Scientist: The target is an alkyl sulfatase dimerisation domain-containing protein from Nitrospirota, possibly just one domain of it, and the starting design is an antibody Fv. How does it sit on the target?

Target: MAPALWGLLLVPLWGKQMETEDNVIDELVREIAGLIHEYPKVLERRAADIHASGKDPELAQTLVKAADTMRDSGNLYLTWARHYASVAAGNTDATSDEDETEDFDV

Starting design: VH: QITLKESGPTLVKPTQTLTLTCSFSGFSLSNLNVAVGWIRQPPGKALEWLALIDALNTKSHTTSLKTRLTISKDTSKNQVVLTMTNMDPVDTATYYCARLFFPLGFSLPAFDIWGQGTTVTVSS VL: ELVLTQPPSVSAAPGQKVTISCSGSSSNPVSIDVSWYQQLPGTAPKLLIYDDNKRPSGIPDRFSGSKSGTSATLGITGLQTGDEADYYCGTDDVLDNRYVFGGGTELTVL

Predicted structure:
């Protein structure tokens, strides 16, 4: 059995597998971002409907505040999600809080 | 008071590498709610976003220039550095750094504070 | 990819009202929230409107923002000669992790 033949068959499949795994993580982050963006808007639309009805102004106000809270929590989630998507793609920047530094002409 | 200031060469020859430094004060890139970005504007043309870096060292770059751009930060020095390789006369522009800020309770980050810009000319 | 389209120019007389549109085109069907930036001649851009319709401290209430679907509008009332500038809409393209500016609109106050 020729070792060169086995290596040729595995290399294309291996490269495709790795690229597909990175694409899956990026696709998931993209889908999550869409939902995080939409959910607070749904709360705000419901609050506007309640406000227009005049039936429960305290609930309408509560839903507006809830939308703000969900937006803040969602933005923080996305900051971490994008960070670890970068780490998963082979970026080693997340190993410490020390920065990558280059010589600066100060 | 929050300020950003761009520094670097104002004249670069074609094929050379441009390195620009953004020095800022009044905020820190240890804050997860801020990022620093670079935007350029050729004379008489529109703004073009180039790159962004956040507190977690997560980076993004405009797709058309991704292979030419490198962005990095030094949080303790309040500096962000942009490197752009293989400069061409079409890259002549004013380069701005700006803070991208995520205000509490709001859904859209915005570039709320901008540097004055530095004009870079690429010619032989 | 998301593209933000603005009219290249608008004009109005002092004291009048003008609107500047910003239209999104994208394979992304999610509604687009925008910020607006003012760039006075020879200066850096300045944030004018964020989160569709909110003003930073120091921006007068004659500047307003609104949106409907994938379109946003900047309104300026009581036009002054000092409002002569380029105006840009911008948005965070959350799905593609990048920032996008519109092509800009030159406002002339006649």
């Amino acid at each position: 059995m020729a070792p060169a033949l086995w290596g040729l068959l595995l290399v294309p499949l291996w490269g495709k597998q790795m690229e597909t795994e990175d694409n899956v993580i990026d696709e998931l982050v993209r889908e999550i971002a869409g939902l995080i963006h939409e959910y607070p808007k749904v709360l705000e639309r419901r609050a506007a409907d309640i406000h227009a009805s005049g039936k429960d102004p305290e609930l309408a106000q509560t839903l507006v505040k809830a939308a703000d809270t969900m937006r803040d929590s969602g933005n923080l989630y996305l900051t971490w999600a994008r960070h670890y998507a970068s780490v998963a793609a082979g970026n080693t920047d997340a190993t410490s809080d020390e920065d990558e530094t280059e010589d600066f002409d100060v | 008071q929050i300020t950003l200031k761009e520094s670097g060469p104002t004249l670069v020859k074609p094929t050379q590498t441009l390195t620009l430094t953004c020095s800022f004060s009044g905020f820190s890139l240890s804050n997860l709610n801020v990022a620093v970005g670079w935007i350029r504007q050729p004379p008489g043309k529109a703004l073009e976003w180039l790159a962004l870096i956040d507190a977690l060292n997560t980076k993004s770059h405009t797709t058309s220039l991704k292979t030419r751009l490198t962005i990095s930060k030094d949080t303790s020095k309040n500096q962000v550095v942009l490197t752009m390789t293989n400069m061409d006369p079409v890259d002549t522009a004013t380069y701005y750094c700006a803070r991208l800020f995520f205000p509490l309770g709001f859904s859209l980050p915005a570039f709320d504070i901008w540097g004055q810009g530095t004009t870079v000319t690429v010619s032989s | 990819e998301l593209v933000l389209t603005q009219p290249p120019s608008v004009s109005a007389a002092p004291g009048q009202k003008v609107t500047i549109s910003c239209s999104g085109s994208s394979s992304n069907p999610v509604s687009i929230d925008v910020s607006w930036y003012q760039q006075l001649p020879g200066t850096a851009p300045k944030l004018l409107i964020y989160d569709d319709n909110k003003r930073p401290s120091g921006i007068p209430d004659r500047f307003s923002g609104s949106k409907s679907g994938t379109s946003a509008t900047l309104g300026i009332t009581g036009l002054q000669t000092g409002d002569e500038a380029d105006y840009y809409c911008g948005t965070d393209d959350v799905l593609d992790n990048r920032y996008v500016f519109g092509g800009g609109t030159e406002l002339t106050v006649l």

Colleague: It has no reliable placement, so we cannot say what its residues touch. Every structure and binding effect here is predicted, and none is measured. H: and L: mark the antibody's heavy and light chains, target residues have no prefix, and numbering runs sequentially along each chain.

Scientist: What does H:Gly105Arg, in CDR-H3, do?

Colleague: It puts a long, positive side chain where there was none, and it is predicted to impair binding. The placement stays uncertain, so no contact explains the loss.

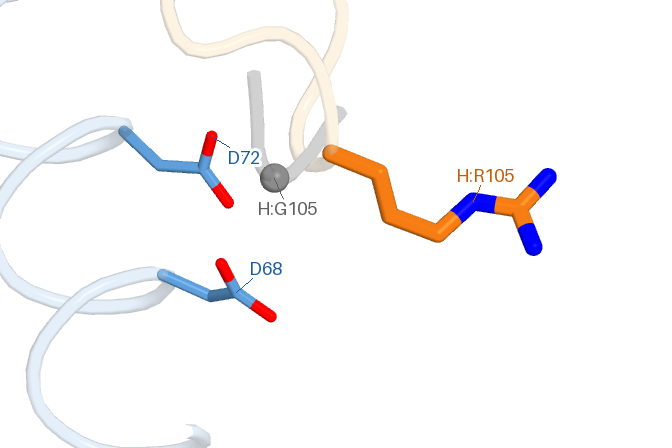
H:Gly105Arg is shown with Asp68 and Asp72, the old residue in gray, the new side chain in orange and the target's residues in blue. The close-ups each come from a single predicted structure, whose polar contacts are dashed; some don't hold up in repeat predictions, and the text doesn't count them.

Scientist: And L:Val30Gly, in CDR-L1?

Colleague: Removing that small, branched side chain leaves predicted binding about the same, with the pose still unresolved. The start remains the working design.

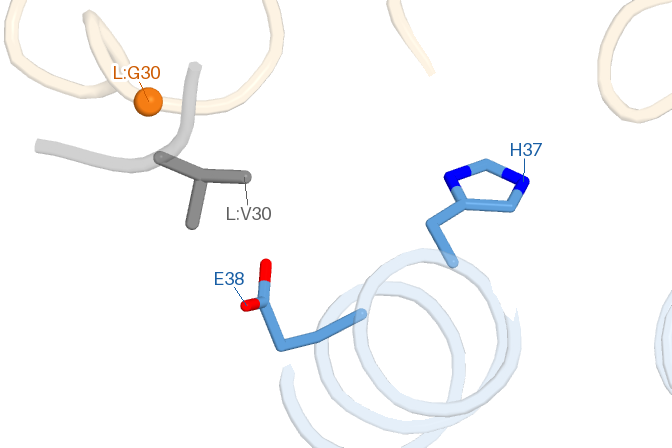
L:Val30Gly is shown with the target's His37 and Glu38.

Scientist: How about H:Leu56Phe, in CDR-H2?

Colleague: The position stays hydrophobic but gains a bulkier, flat ring. This variant comes out behind in the prediction, without a dependable structure to say why.

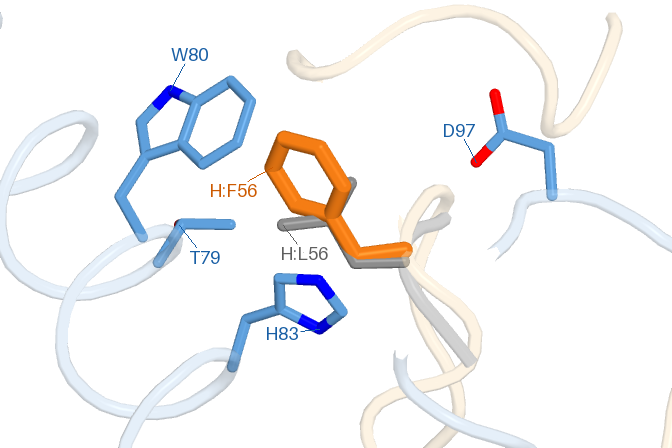
H:Leu56Phe appears with the target's Thr79, Trp80, His83 and Asp97.

Scientist: What if H:Pro103Asn in CDR-H3 is paired with L:Asp33Lys in CDR-L1?

Colleague: One frees the backbone from proline's ring, and the other reverses a charge. Together they are predicted to impair binding. No clear pose emerges, and their effects cannot be separated.

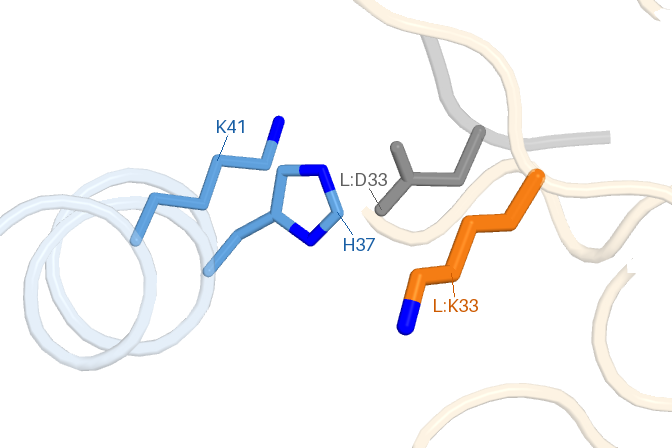
L:Asp33Lys is drawn with the target's His37 and Lys41.

Scientist: Suppose H:Leu56Phe comes with H:Thr58Val, in the same loop.

Colleague: The added mutation trades a hydroxyl for a methyl group. The pair comes out behind the start in the prediction, and its contacts are too uncertain to interpret.

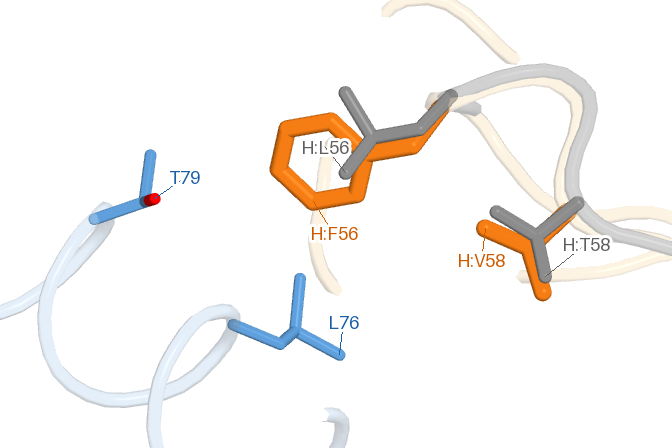
H:Leu56Phe and H:Thr58Val are shown with the target's Leu76 and Thr79, the old binder laid onto the new pose.

Scientist: What happens with H:Leu32Gly, in CDR-H1?

Colleague: Stripping off that hydrophobic side chain is predicted to impair binding. Glycine might loosen the loop, but with no settled pose that is a guess.

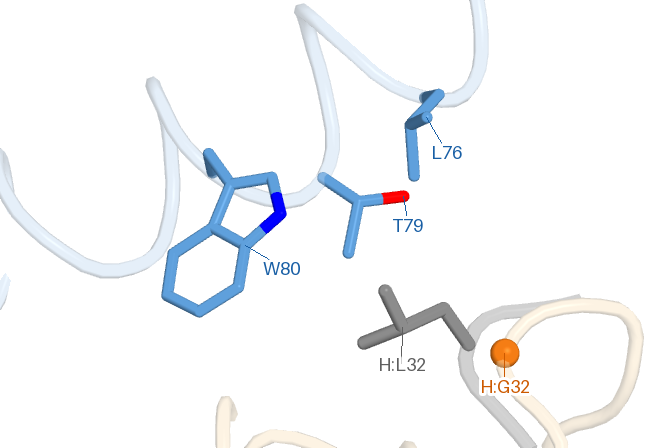
H:Leu32Gly appears with the target's Leu76, Thr79 and Trp80.

Scientist: And H:Asn57Glu, in CDR-H2?

Colleague: A neutral amide becomes a longer, negative side chain, and the variant comes out behind in the prediction. Its placement is doubtful too, and we keep the start.

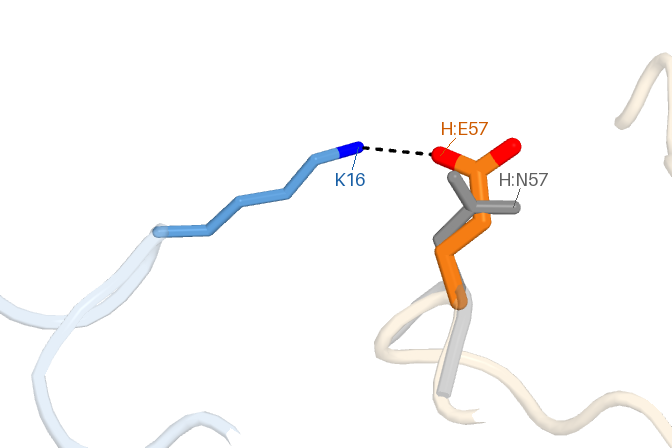
H:Asn57Glu is shown with the target's Lys16, the old binder overlaid on the new pose.

Scientist: What about H:Pro103Tyr together with H:Leu104Pro?

Colleague: These move the proline one step along CDR-H3, adding a tyrosine and removing a leucine. The variant comes out far ahead in the prediction and becomes the working design. The antibody now has a defined pose, yet both new residues only graze Asp72. I infer that the gain comes from the shape of the loop, though neither mutation can be credited alone.

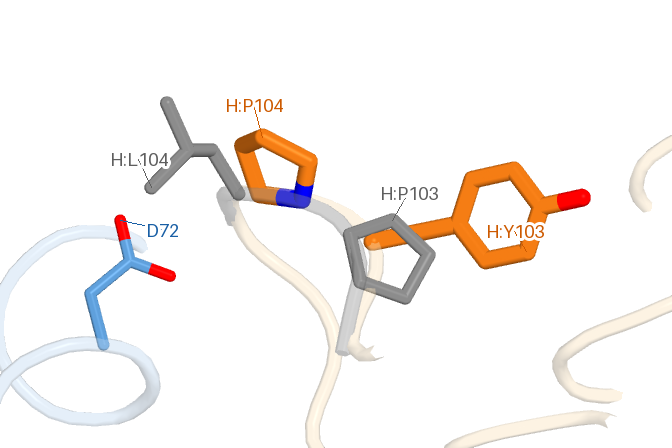
H:Pro103Tyr and H:Leu104Pro are drawn with the target's Asp72.

Scientist: On that background, what does H:Gly105Arg do?

Colleague: Here the glycine's backbone hydrogen-bonds to Asp72, on a target helix. The mutation is predicted to impair binding severely, and the defined pose is lost. Arginine might seem a natural partner for aspartate, but this position probably needs glycine's small size or backbone freedom, which would also fit the earlier result.

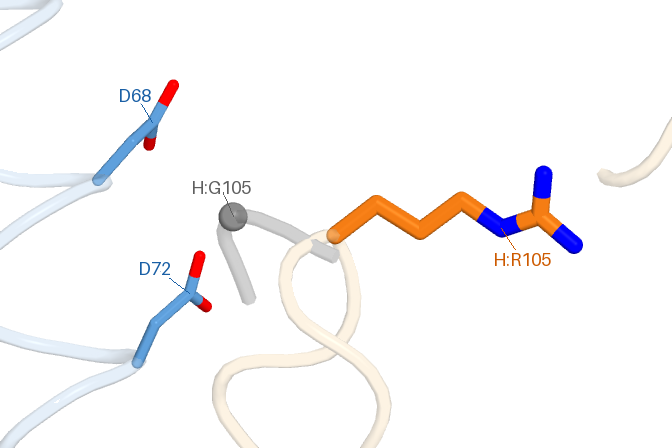
H:Gly105Arg appears with the target's Asp68 and Asp72.

Scientist: And H:Leu56Phe in this working design?

Colleague: The leucine rests against Thr79, Trp80 and His83, and its backbone hydrogen-bonds to His83. Phenylalanine comes out far behind in the prediction, leaving no trustworthy placement. Every variant carrying it has fallen behind, which suggests that this helical patch accommodates leucine better than a rigid ring.

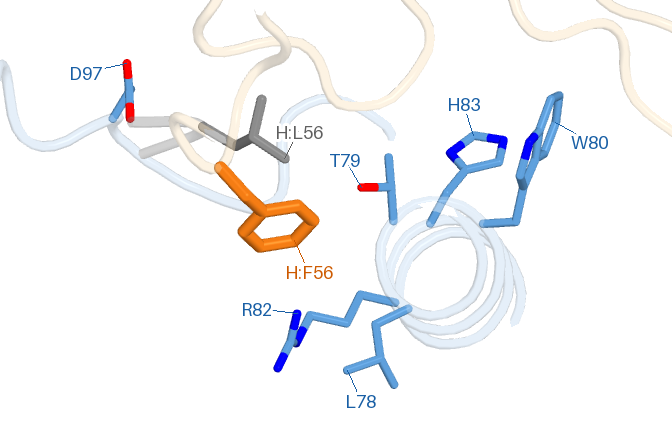
H:Leu56Phe is shown with target residues including Thr79, Trp80, Arg82 and His83.

Scientist: What does H:Phe102Arg change?

Colleague: This CDR-H3 phenylalanine lies against Asn75. Arginine is predicted to improve binding, and it joins the working design. It keeps the Asn75 contact while others shift: H:Leu32 now meets Trp80, H:Thr75 hydrogen-bonds to Asp97, H:Lys73 moves from Asp99 to Asp97, and H:Thr58 loses its hydrogen bond and packing with His83. A polar, positive side chain may suit Asn75 and its acidic surroundings, but no salt bridge from the arginine appears to support that.

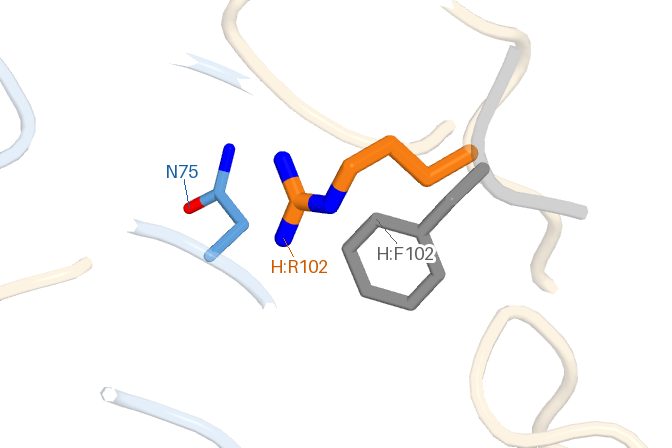
H:Phe102Arg is drawn with the target's Asn75.

Scientist: How about H:Tyr103Arg with L:Asp96Lys?

Colleague: The tyrosine only brushes Asp72, while L:Asp96, in CDR-L3, forms a salt bridge with Arg30. The pair comes out behind in the prediction and is dropped. Neither new residue holds a consistent target contact. H:Ser107 switches its hydrogen bond from His37 to Arg71, H:Lys73 and H:Thr75 let go of Asp97, and H:Thr58 regains its bond to His83. Making Arg30's partner positive is a plausible cause, although the heavy-chain mutation may contribute.

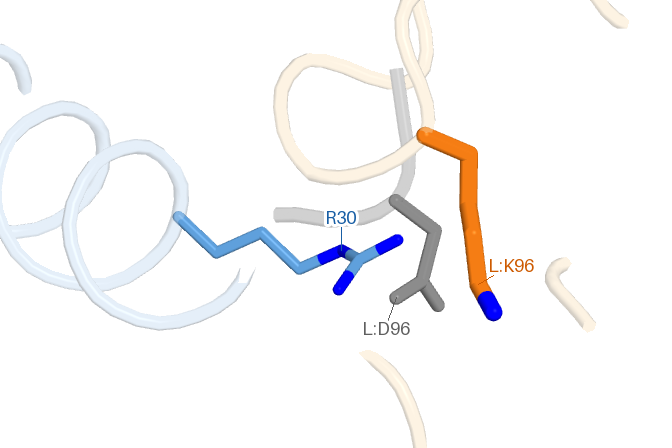
L:Asp96Lys is shown with the target's Arg30.

Scientist: What about H:Pro104Lys by itself?

Colleague: The proline makes only glancing contact with Asp72. With lysine, predicted binding is essentially unchanged, so the working design keeps proline. Lysine hardly engages Asp72 either, and H:Lys73 loses its contact with Asp97. Apparently proline is not essential here in this background, and a positive charge brings little just by being near an acid.

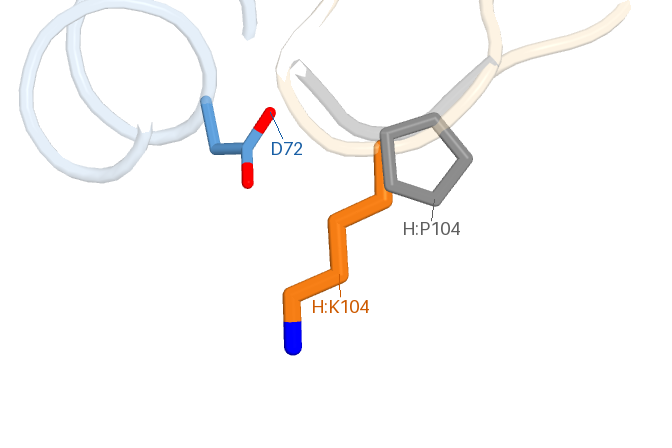
H:Pro104Lys appears with the target's Asp72.

Scientist: And H:Phe106Ala, further along CDR-H3?

Colleague: The phenylalanine just skims Arg71 and Asn75. Alanine comes out ahead in the prediction and is carried forward. It lightly touches those residues and Asp72, while L:Val30 gains packing against Glu38. The ring was probably contributing little, and removing it may let the neighboring loops settle against the target.

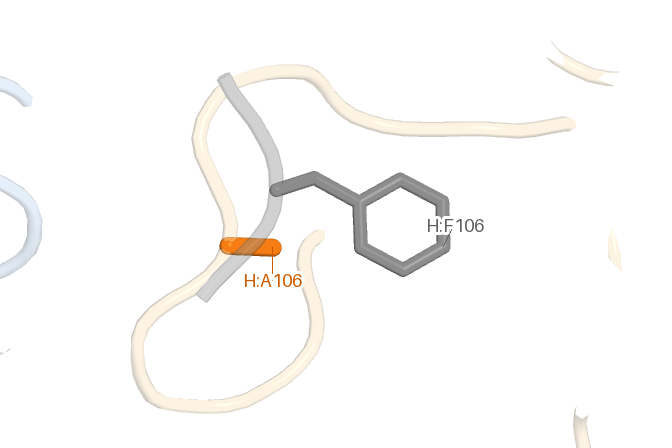
H:Phe106Ala is shown with no target residue near enough to be drawn.

Scientist: What does H:Leu108Tyr do?

Colleague: This CDR-H3 leucine sits against His37. Tyrosine is predicted to impair binding greatly, so leucine stays. The tyrosine still meets His37, but H:Ser107 trades its hydrogen bond with His37 for one with Arg71, and L:Val30 loses His37 and Glu38. The larger side chain likely keeps its own contact at its neighbors' expense.

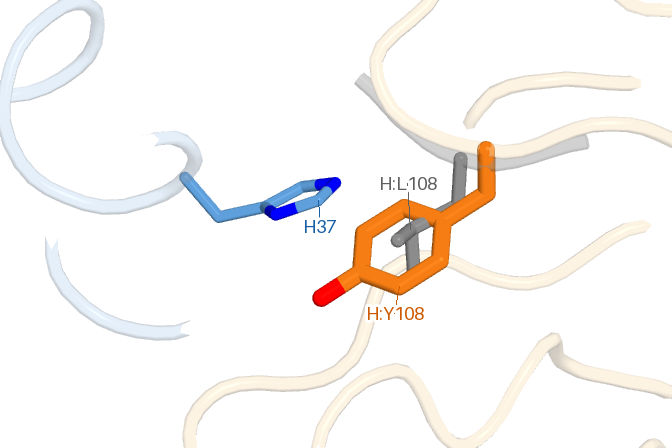
H:Leu108Tyr is drawn with the target's His37.

Scientist: Which design is best overall?

Colleague: The one carrying H:Phe102Arg, H:Pro103Tyr, H:Leu104Pro and H:Phe106Ala, all in CDR-H3. It comes out far ahead of the start in the prediction, with a confidently modelled interface.

Final design: VH: QITLKESGPTLVKPTQTLTLTCSFSGFSLSNLNVAVGWIRQPPGKALEWLALIDALNTKSHTTSLKTRLTISKDTSKNQVVLTMTNMDPVDTATYYCARLFRYPGASLPAFDIWGQGTTVTVSS VL: ELVLTQPPSVSAAPGQKVTISCSGSSSNPVSIDVSWYQQLPGTAPKLLIYDDNKRPSGIPDRFSGSKSGTSATLGITGLQTGDEADYYCGTDDVLDNRYVFGGGTELTVL

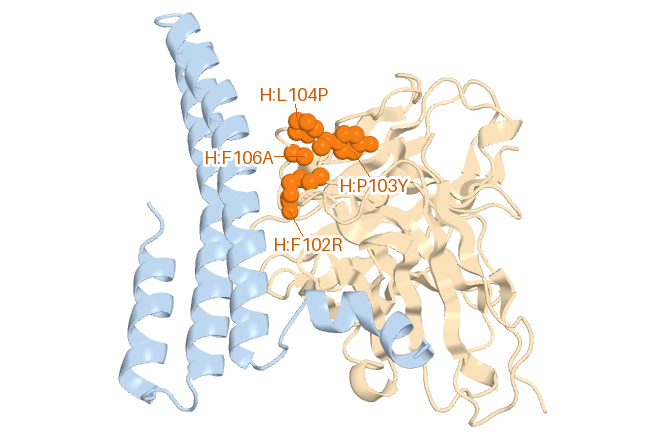
The whole final complex is shown with the target in pale blue, the binder in pale orange and the side chains that differ from the start as orange spheres.

Scientist: So what does this target want from a binder?

Colleague: The predictions favor a CDR-H3 that fits closely against the target's helices. That means glycine at H:105, bonding through its backbone to Asp72, a small side chain at H:106, and arginine over phenylalanine at H:102, beside Asn75. H:Tyr103 and H:Pro104 are favored as a pair, though H:104 also tolerates lysine.

They also favor aliphatic side chains against the target's rings: H:Leu56 on Trp80 and His83, H:Leu32 on Leu76 and Trp80, and H:Leu108 on His37, supported by a hydrogen bond from H:Ser107. Polar partners complete the modelled interface. L:Asp96 and L:Asp33 form salt bridges with Arg30 and Lys41 respectively, L:Ser31 hydrogen-bonds to His37, Glu38 and Lys41, and L:Asn97 to Arg82, although no variant isolates their contributions.

The predictions argue against aromatic rings at H:56 and H:108, arginine at H:105, and probably reversing those light-chain acids. Although the target carries many acidic residues, adding positive charge is no general route to better predicted binding.